# A nanobody against a bacterial addiction module antitoxin

Our target was a bacterial addiction module antitoxin, possibly a single domain of it. The site combined a strand with neighbouring helices, offering backbone hydrogen bonds and hydrophobic side chains among mostly basic residues.

Target sequence: MVSYKIKFKKVAEKDLRKIPKNTIPKIIKAIHELASNPRPQGVKKLKTFNHSYRIRVGKYRVLYTIEDKFLIIEVIRIRHRKDAYRR

Starting nanobody: EVQLVESGGGLVQPGGSLRLSCAASGFIDSLSVMGWFRQAPGQEREFVAAIMWLLGLTDYSDSAEGRFTISRDNAKNTVYLQMNSLKPEDTGVYFCARRHLFSKGKRYDVWGQGTQVTVSS

This is the structural model for those sequences.
Amino acid sequence: MVSYKIKFKKVAEKDLRKIPKNTIPKIIKAIHELASNPRPQGVKKLKTFNHSYRIRVGKYRVLYTIEDKFLIIEVIRIRHRKDAYRR
Amino acid sequence: EVQLVESGGGLVQPGGSLRLSCAASGFIDSLSVMGWFRQAPGQEREFVAAIMWLLGLTDYSDSAEGRFTISRDNAKNTVYLQMNSLKPEDTGVYFCARRHLFSKGKRYDVWGQGTQVTVSS
């Protein structure tokens, strides 16, 4: 099985720093698992942005893109469920 | 695969400072941990400092804490070790290394060739 490289947009790094310290490891572990399984069970493909997907990790949503040609996953945003409808 | 090249070593008097650089060729995965290790003659390689690439979280050995600072520059694909208040016991070859954040036993899987640091009294 191929393994994707993980990148974070700067805004996603900032999102992650705002998350409670005891929750951050769970989110990072879920993102790590995308490297070997980029479209896991329960993933949602987003209609608004090209190649964009969302997974759930507890009360948080991880928005990312997949570039299959270069085997790159880029994490775009990490938002609390209640904030997911903000622009 | 990523390759690591250290530079910035040299001869310095006690109390002096040096800045080591570790240039990475290729892509550093965001879930990487970059580390500095050192080895004096006849001794095993020992941990000095580490930085988590994604969050910039740092960890230091007891001997490095308060004197050394690890940092990174994403744009230059480079890790730094700023060494202040150097002592003769800091003498050794300094290696840059990379591991994956979730690697078993925190094993580093990529190593540089090393750069010599000599602190002579």

Every verdict on binding here came from scoring interfaces in predicted structures, so both structures and outcomes were computed, not measured. Numbering runs sequentially along each chain, without an antibody scheme. Each mutant was made from the best design so far, which we will call the template.

## The three loops at the site

We begin in the binder's CDR2 with L54A, which reduced predicted binding. Leu54 had rested against the target's Phe8, Glu13 and Leu16, and with alanine the nanobody could not be placed reliably. A methyl group was probably too small to cover that patch.

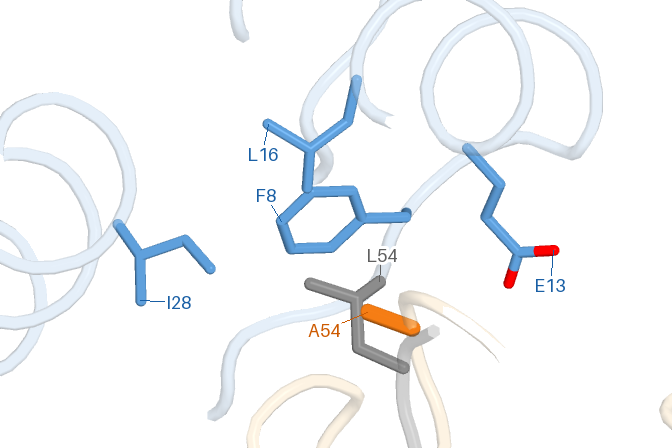
L54A beside target Phe8, Glu13 and Leu16, with the old side chain gray, the new one orange and the target's residues blue. Only one of the repeated predictions is pictured each time, with dashes for its possible hydrogen bonds; the discussion ignores those that don't recur across predictions.

In CDR3, F102Y improved the modelled interface and entered the template. Tyrosine kept phenylalanine's contacts with the target's helical Ile28, Lys29 and His32, and added a hydrogen bond to the Lys29 backbone. The hydroxyl plausibly supplied a polar anchor at no cost in packing.

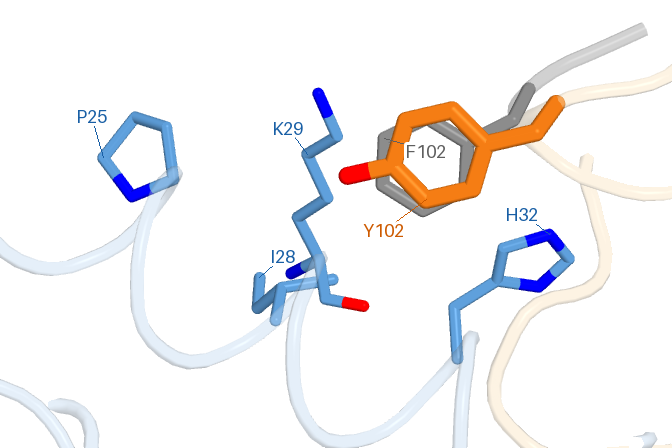
F102Y with target Ile28, Lys29 and His32.

L31N, in CDR1, was disfavored by the calculation. Leucine had lain against target Ile6 and His32, whereas asparagine only grazed Ile28 and His32. The nanobody shifted: CDR2 gained contacts with target Glu13 and Ile24, but binder Phe27 left target Lys5, and binder Asp29 and Ser30 lost hydrogen bonds to the target's Ile6 backbone. A hydrophobic residue here seemed to hold CDR1 against the strand.

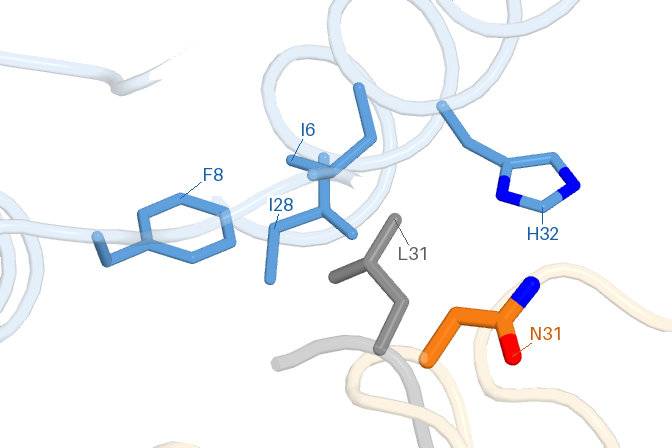
L31N with target Ile6, Phe8, Ile28 and His32.

## CDR3 and the helix carrying His32

Y102W was predicted to destabilize the complex greatly. Tyrosine's packing and hydrogen bond along the target helix gave way to an uncertain placement, perhaps because the larger indole did not fit there.

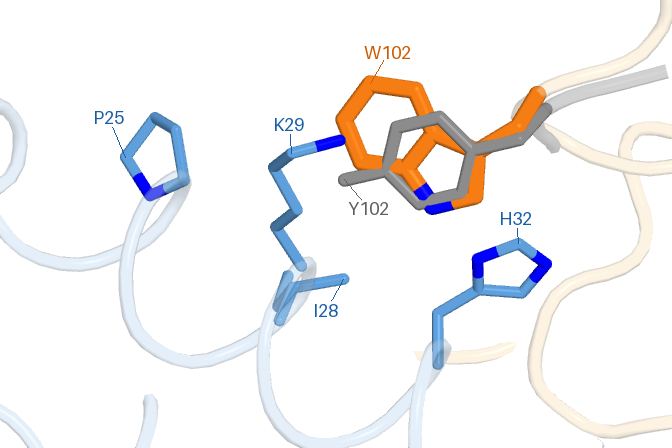
Y102W with target Pro25, Ile28, Lys29 and His32.

Nearby, H100D outperformed the template in silico and was carried forward. The binder's His100 had made no consistent contact, but aspartate sat against target His32 and hydrogen-bonded to it. A carboxylate is a natural partner for an imidazole NH, which may explain the gain. Binder Leu55 also picked up packing against target Arg17.

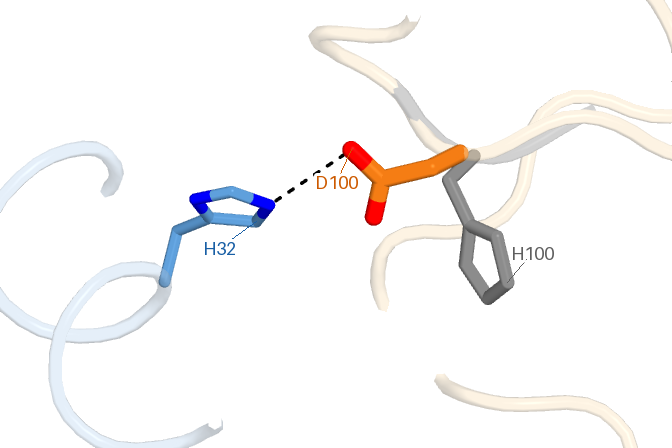
H100D with target His32.

With Y102R, predicted binding was sharply reduced. Tyrosine had covered target Ile28, Lys29 and His32, and arginine yielded no dependable arrangement. A flexible cation was probably a poor substitute for a ring, especially next to a lysine.

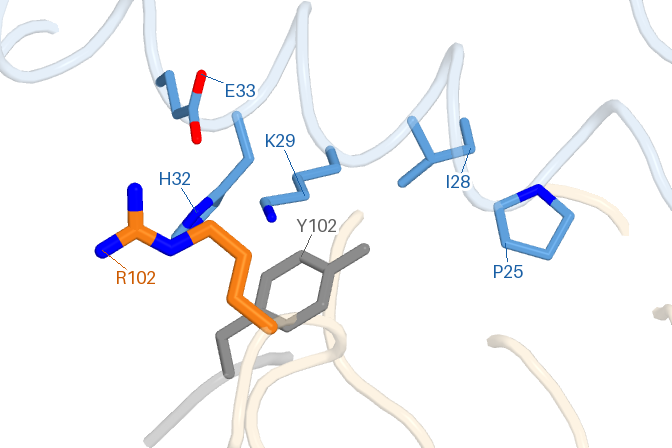
Y102R with target Ile28, Lys29, His32 and Glu33.

The reversion Y102F underperformed by a wide margin in silico. The complex could no longer be modelled with confidence, although phenylalanine had touched the same helix residues in the starting design. This again pointed to the hydroxyl, but tyrosine showed no hydrogen bond in this template, so the contacts did not explain the size of the loss.

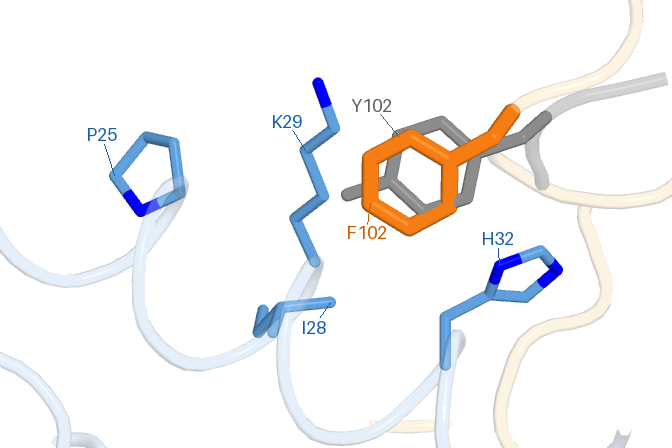
Y102F with target Ile28, Lys29 and His32.

The calculation strongly disfavored Y102L. Where tyrosine had spanned target Ile28, Lys29 and His32, leucine left the binding mode unresolved. Hydrophobicity alone was apparently not enough.

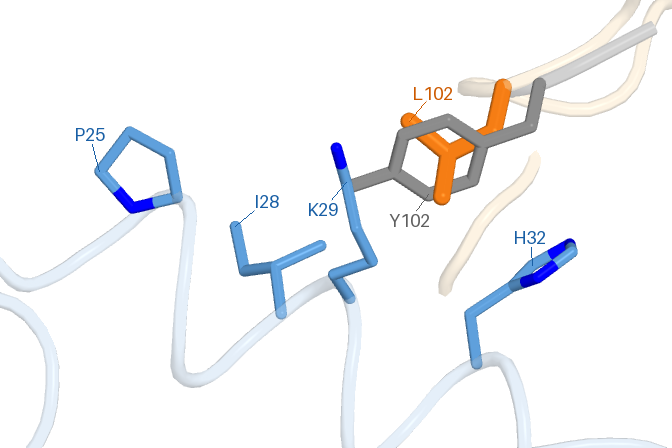
Y102L with target Pro25, Ile28, Lys29 and His32.

## The strand backbone and the helical surfaces

In CDR1, D29I made the modelled interface deteriorate severely. Asp29 had touched target Lys5 and Ile6 and hydrogen-bonded to the Ile6 backbone; with isoleucine, no convincing complex emerged. A branched, nonpolar side chain may have disturbed the loop's close approach to the strand.

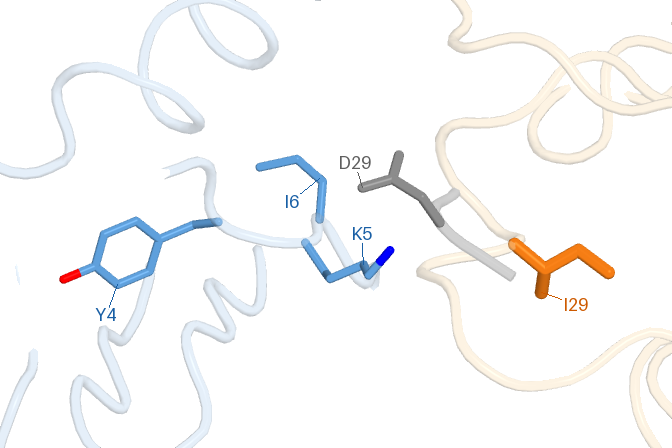
D29I laid onto the template's pose, with target Tyr4, Lys5 and Ile6.

L101E, in CDR3, greatly reduced predicted binding. Leu101 had only brushed target Ile28, so lost contact hardly explained why the mutant found no reliable position. Possibly a charge was costly near that hydrophobic residue, or beside the binder's own Asp100.

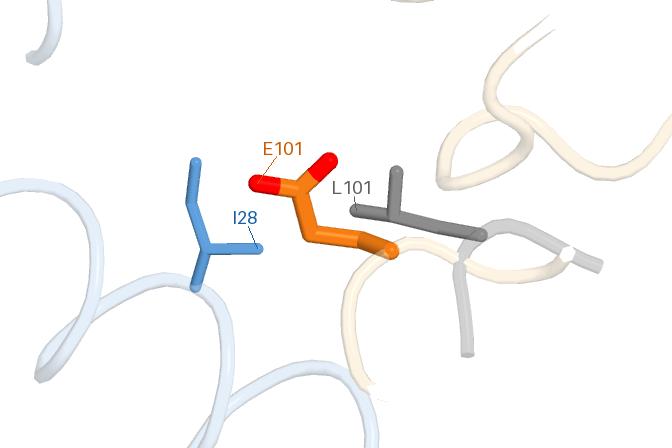
L101E with target Ile28.

The CDR2 change L55I was predicted to destabilize the complex substantially. Leu55 had leaned on target Arg17 and hydrogen-bonded to it through its own backbone, while its isomer left the docking uncertain. Isoleucine branches closer to the main chain, which might have upset that geometry.

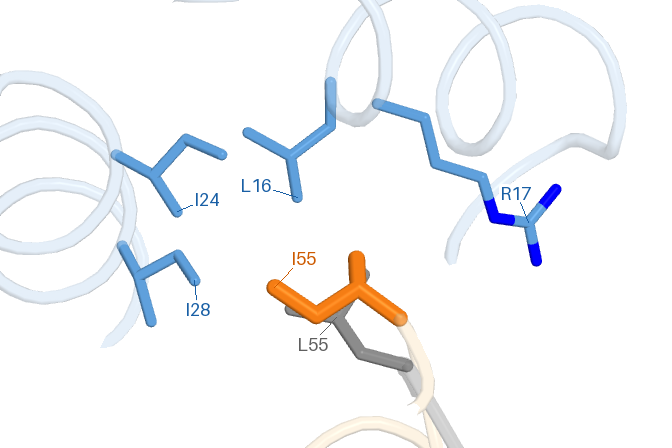
L55I with target Leu16, Arg17, Ile24 and Ile28.

In the same loop, M52K was favored by the calculation and joined the template. Methionine had made only glancing contact with target Ile28, and lysine had no lasting partner on the target. The contacts did not account for this gain.

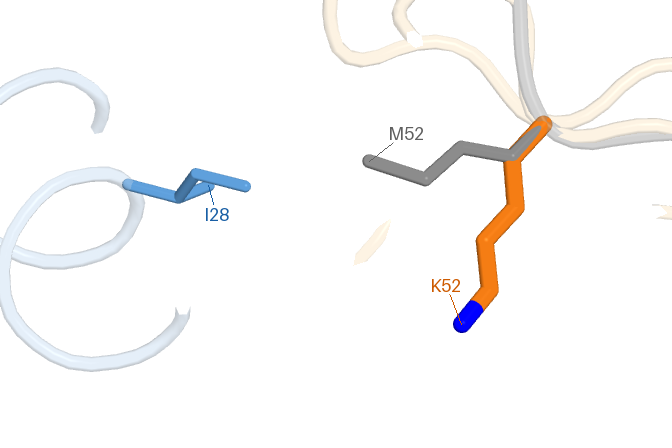
M52K with target Ile28.

## Side chains along the strand and helices

F27N, in CDR1, heavily underperformed in silico. The Phe27 ring had stretched across target Lys5, Ile6 and Lys7, but asparagine just reached Lys5. Elsewhere, binder Ser30 and Asp100 lost hydrogen bonds to the target's Phe8 backbone and His32 respectively, and binder Leu54 left target Leu16. Lysine's hydrocarbon stem makes a good surface for a ring, and that packing may have steadied the whole interface.

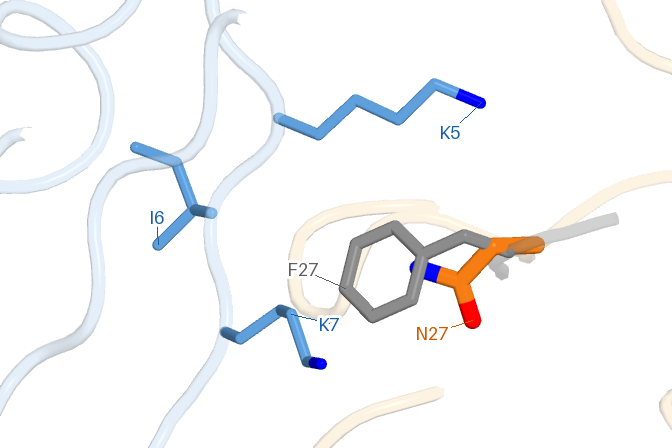
F27N with target Lys5, Ile6 and Lys7.

Back in CDR3, the modelled interface deteriorated with Y102Q. Glutamine still touched target His32, but gave up the packing against Ile28 and Lys29 and the backbone hydrogen bond. A polar tip without the ring seemed insufficient.

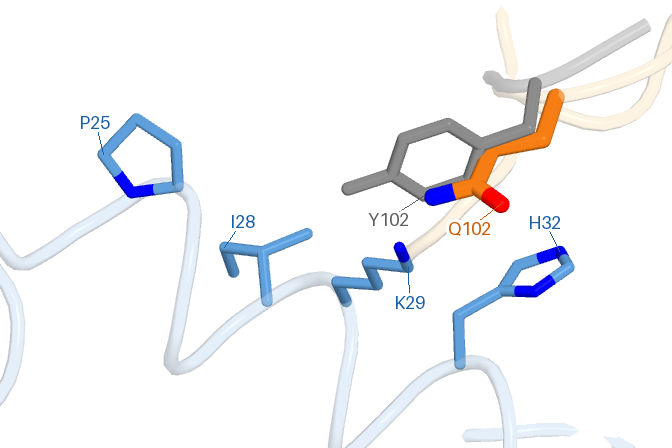
Y102Q with target Ile28, Lys29 and His32.

Predicted binding was reduced by L54Y in CDR2. Tyrosine kept target Leu16 but exchanged Phe8 and Glu13 for Ile28. New CDR1 contacts with target Lys7, Phe8 and Ile31 did not compensate. Together with the alanine mutant, this suggested a patch sized for leucine.

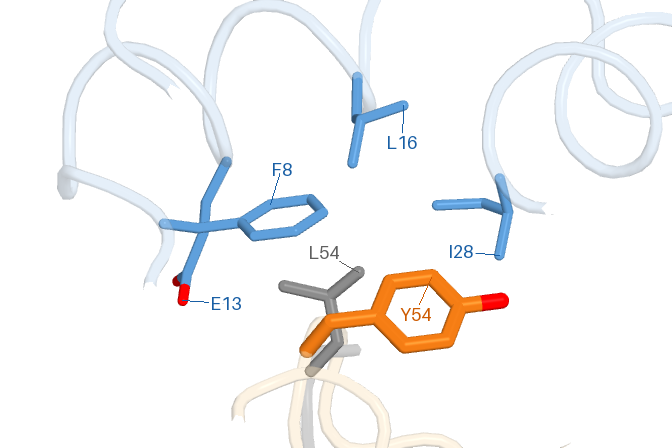
L54Y with target Phe8, Glu13, Leu16 and Ile28.

K104P, in CDR3, was predicted to stabilize the complex and became part of the template. Neither lysine nor proline consistently touched the target, although binder Leu31 gained contact with target Ile31. Proline may have stiffened the loop, or removing a positive charge may have helped near a basic target; the contacts could not settle it.

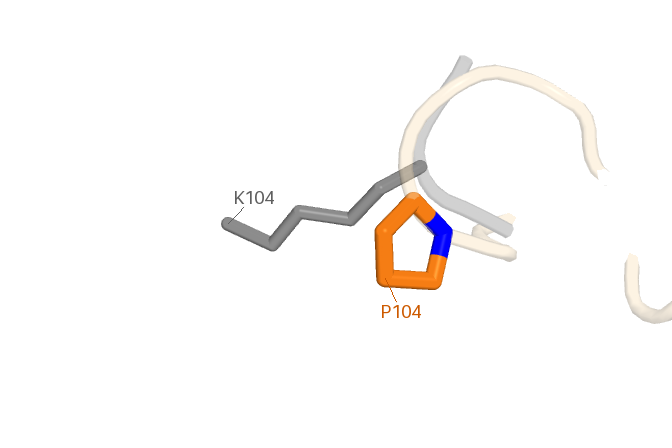
K104P, with no target residue close enough to draw.

In CDR1, F27Q was strongly disfavored by the calculation. Glutamine retained none of the ring's contacts with target Lys5, Ile6 and Lys7. Binder Leu31 gained target Phe8, but binder Asp29 and Ser30 lost hydrogen bonds to the target's Ile6 backbone. As with asparagine, removing the ring appeared to loosen more than its own contacts.

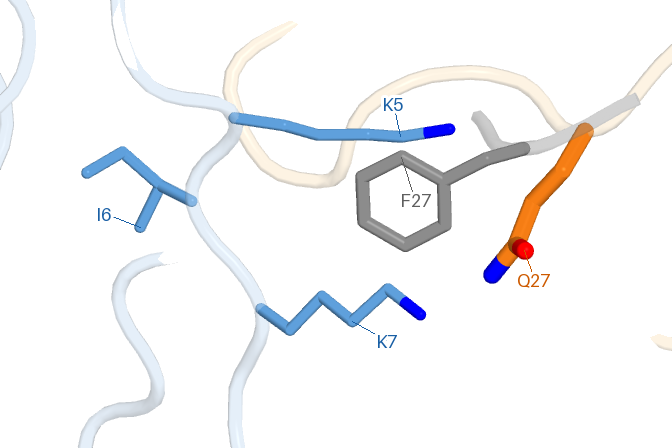
F27Q with target Lys5, Ile6 and Lys7.

## The whole interface

The best design carried F102Y, H100D, M52K and K104P. It far outperformed the starting nanobody in silico, although confidence in its predicted interface was only moderate.

Final sequence: EVQLVESGGGLVQPGGSLRLSCAASGFIDSLSVMGWFRQAPGQEREFVAAIKWLLGLTDYSDSAEGRFTISRDNAKNTVYLQMNSLKPEDTGVYFCARRDLYSPGKRYDVWGQGTQVTVSS

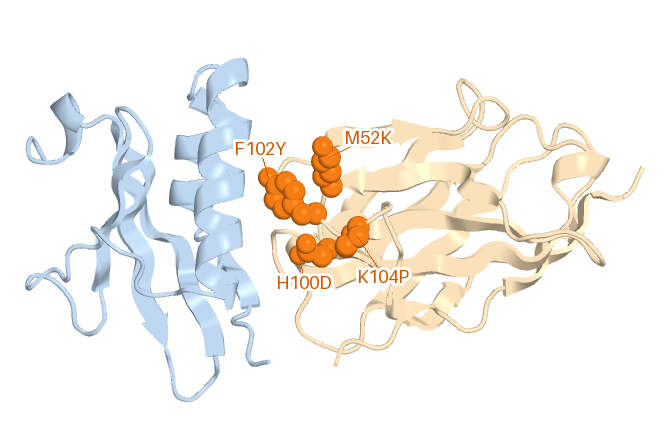
The final complex, with the target pale blue, the binder pale orange and the side chains that differ from the start as orange spheres.

So what did this target want from a binder? Along its strand, the predictions favored a CDR1 with an aromatic Phe27 and a hydrophobic Leu31, flanking Asp29 and Ser30, which hydrogen-bonded to the target backbone. Around target Phe8, Leu16 and Arg17, they favored leucines at binder positions 54 and 55. The framework's Arg72, never varied, formed a salt bridge with target Glu13 but also sat near the like charge of Arg17.

At the helix carrying target His32, the predictions favored a hydrogen-bonding aspartate at binder position 100 and tyrosine, with both ring and hydroxyl, at 102. They also preferred the binder's Lys52 and Pro104, despite their lack of steady contact.

The binder changes to avoid, by these predictions, were polar amides at 27 or 31, isoleucine at 29 or 55, a much smaller or larger residue at 54, glutamate at 101, and every replacement tried for Tyr102.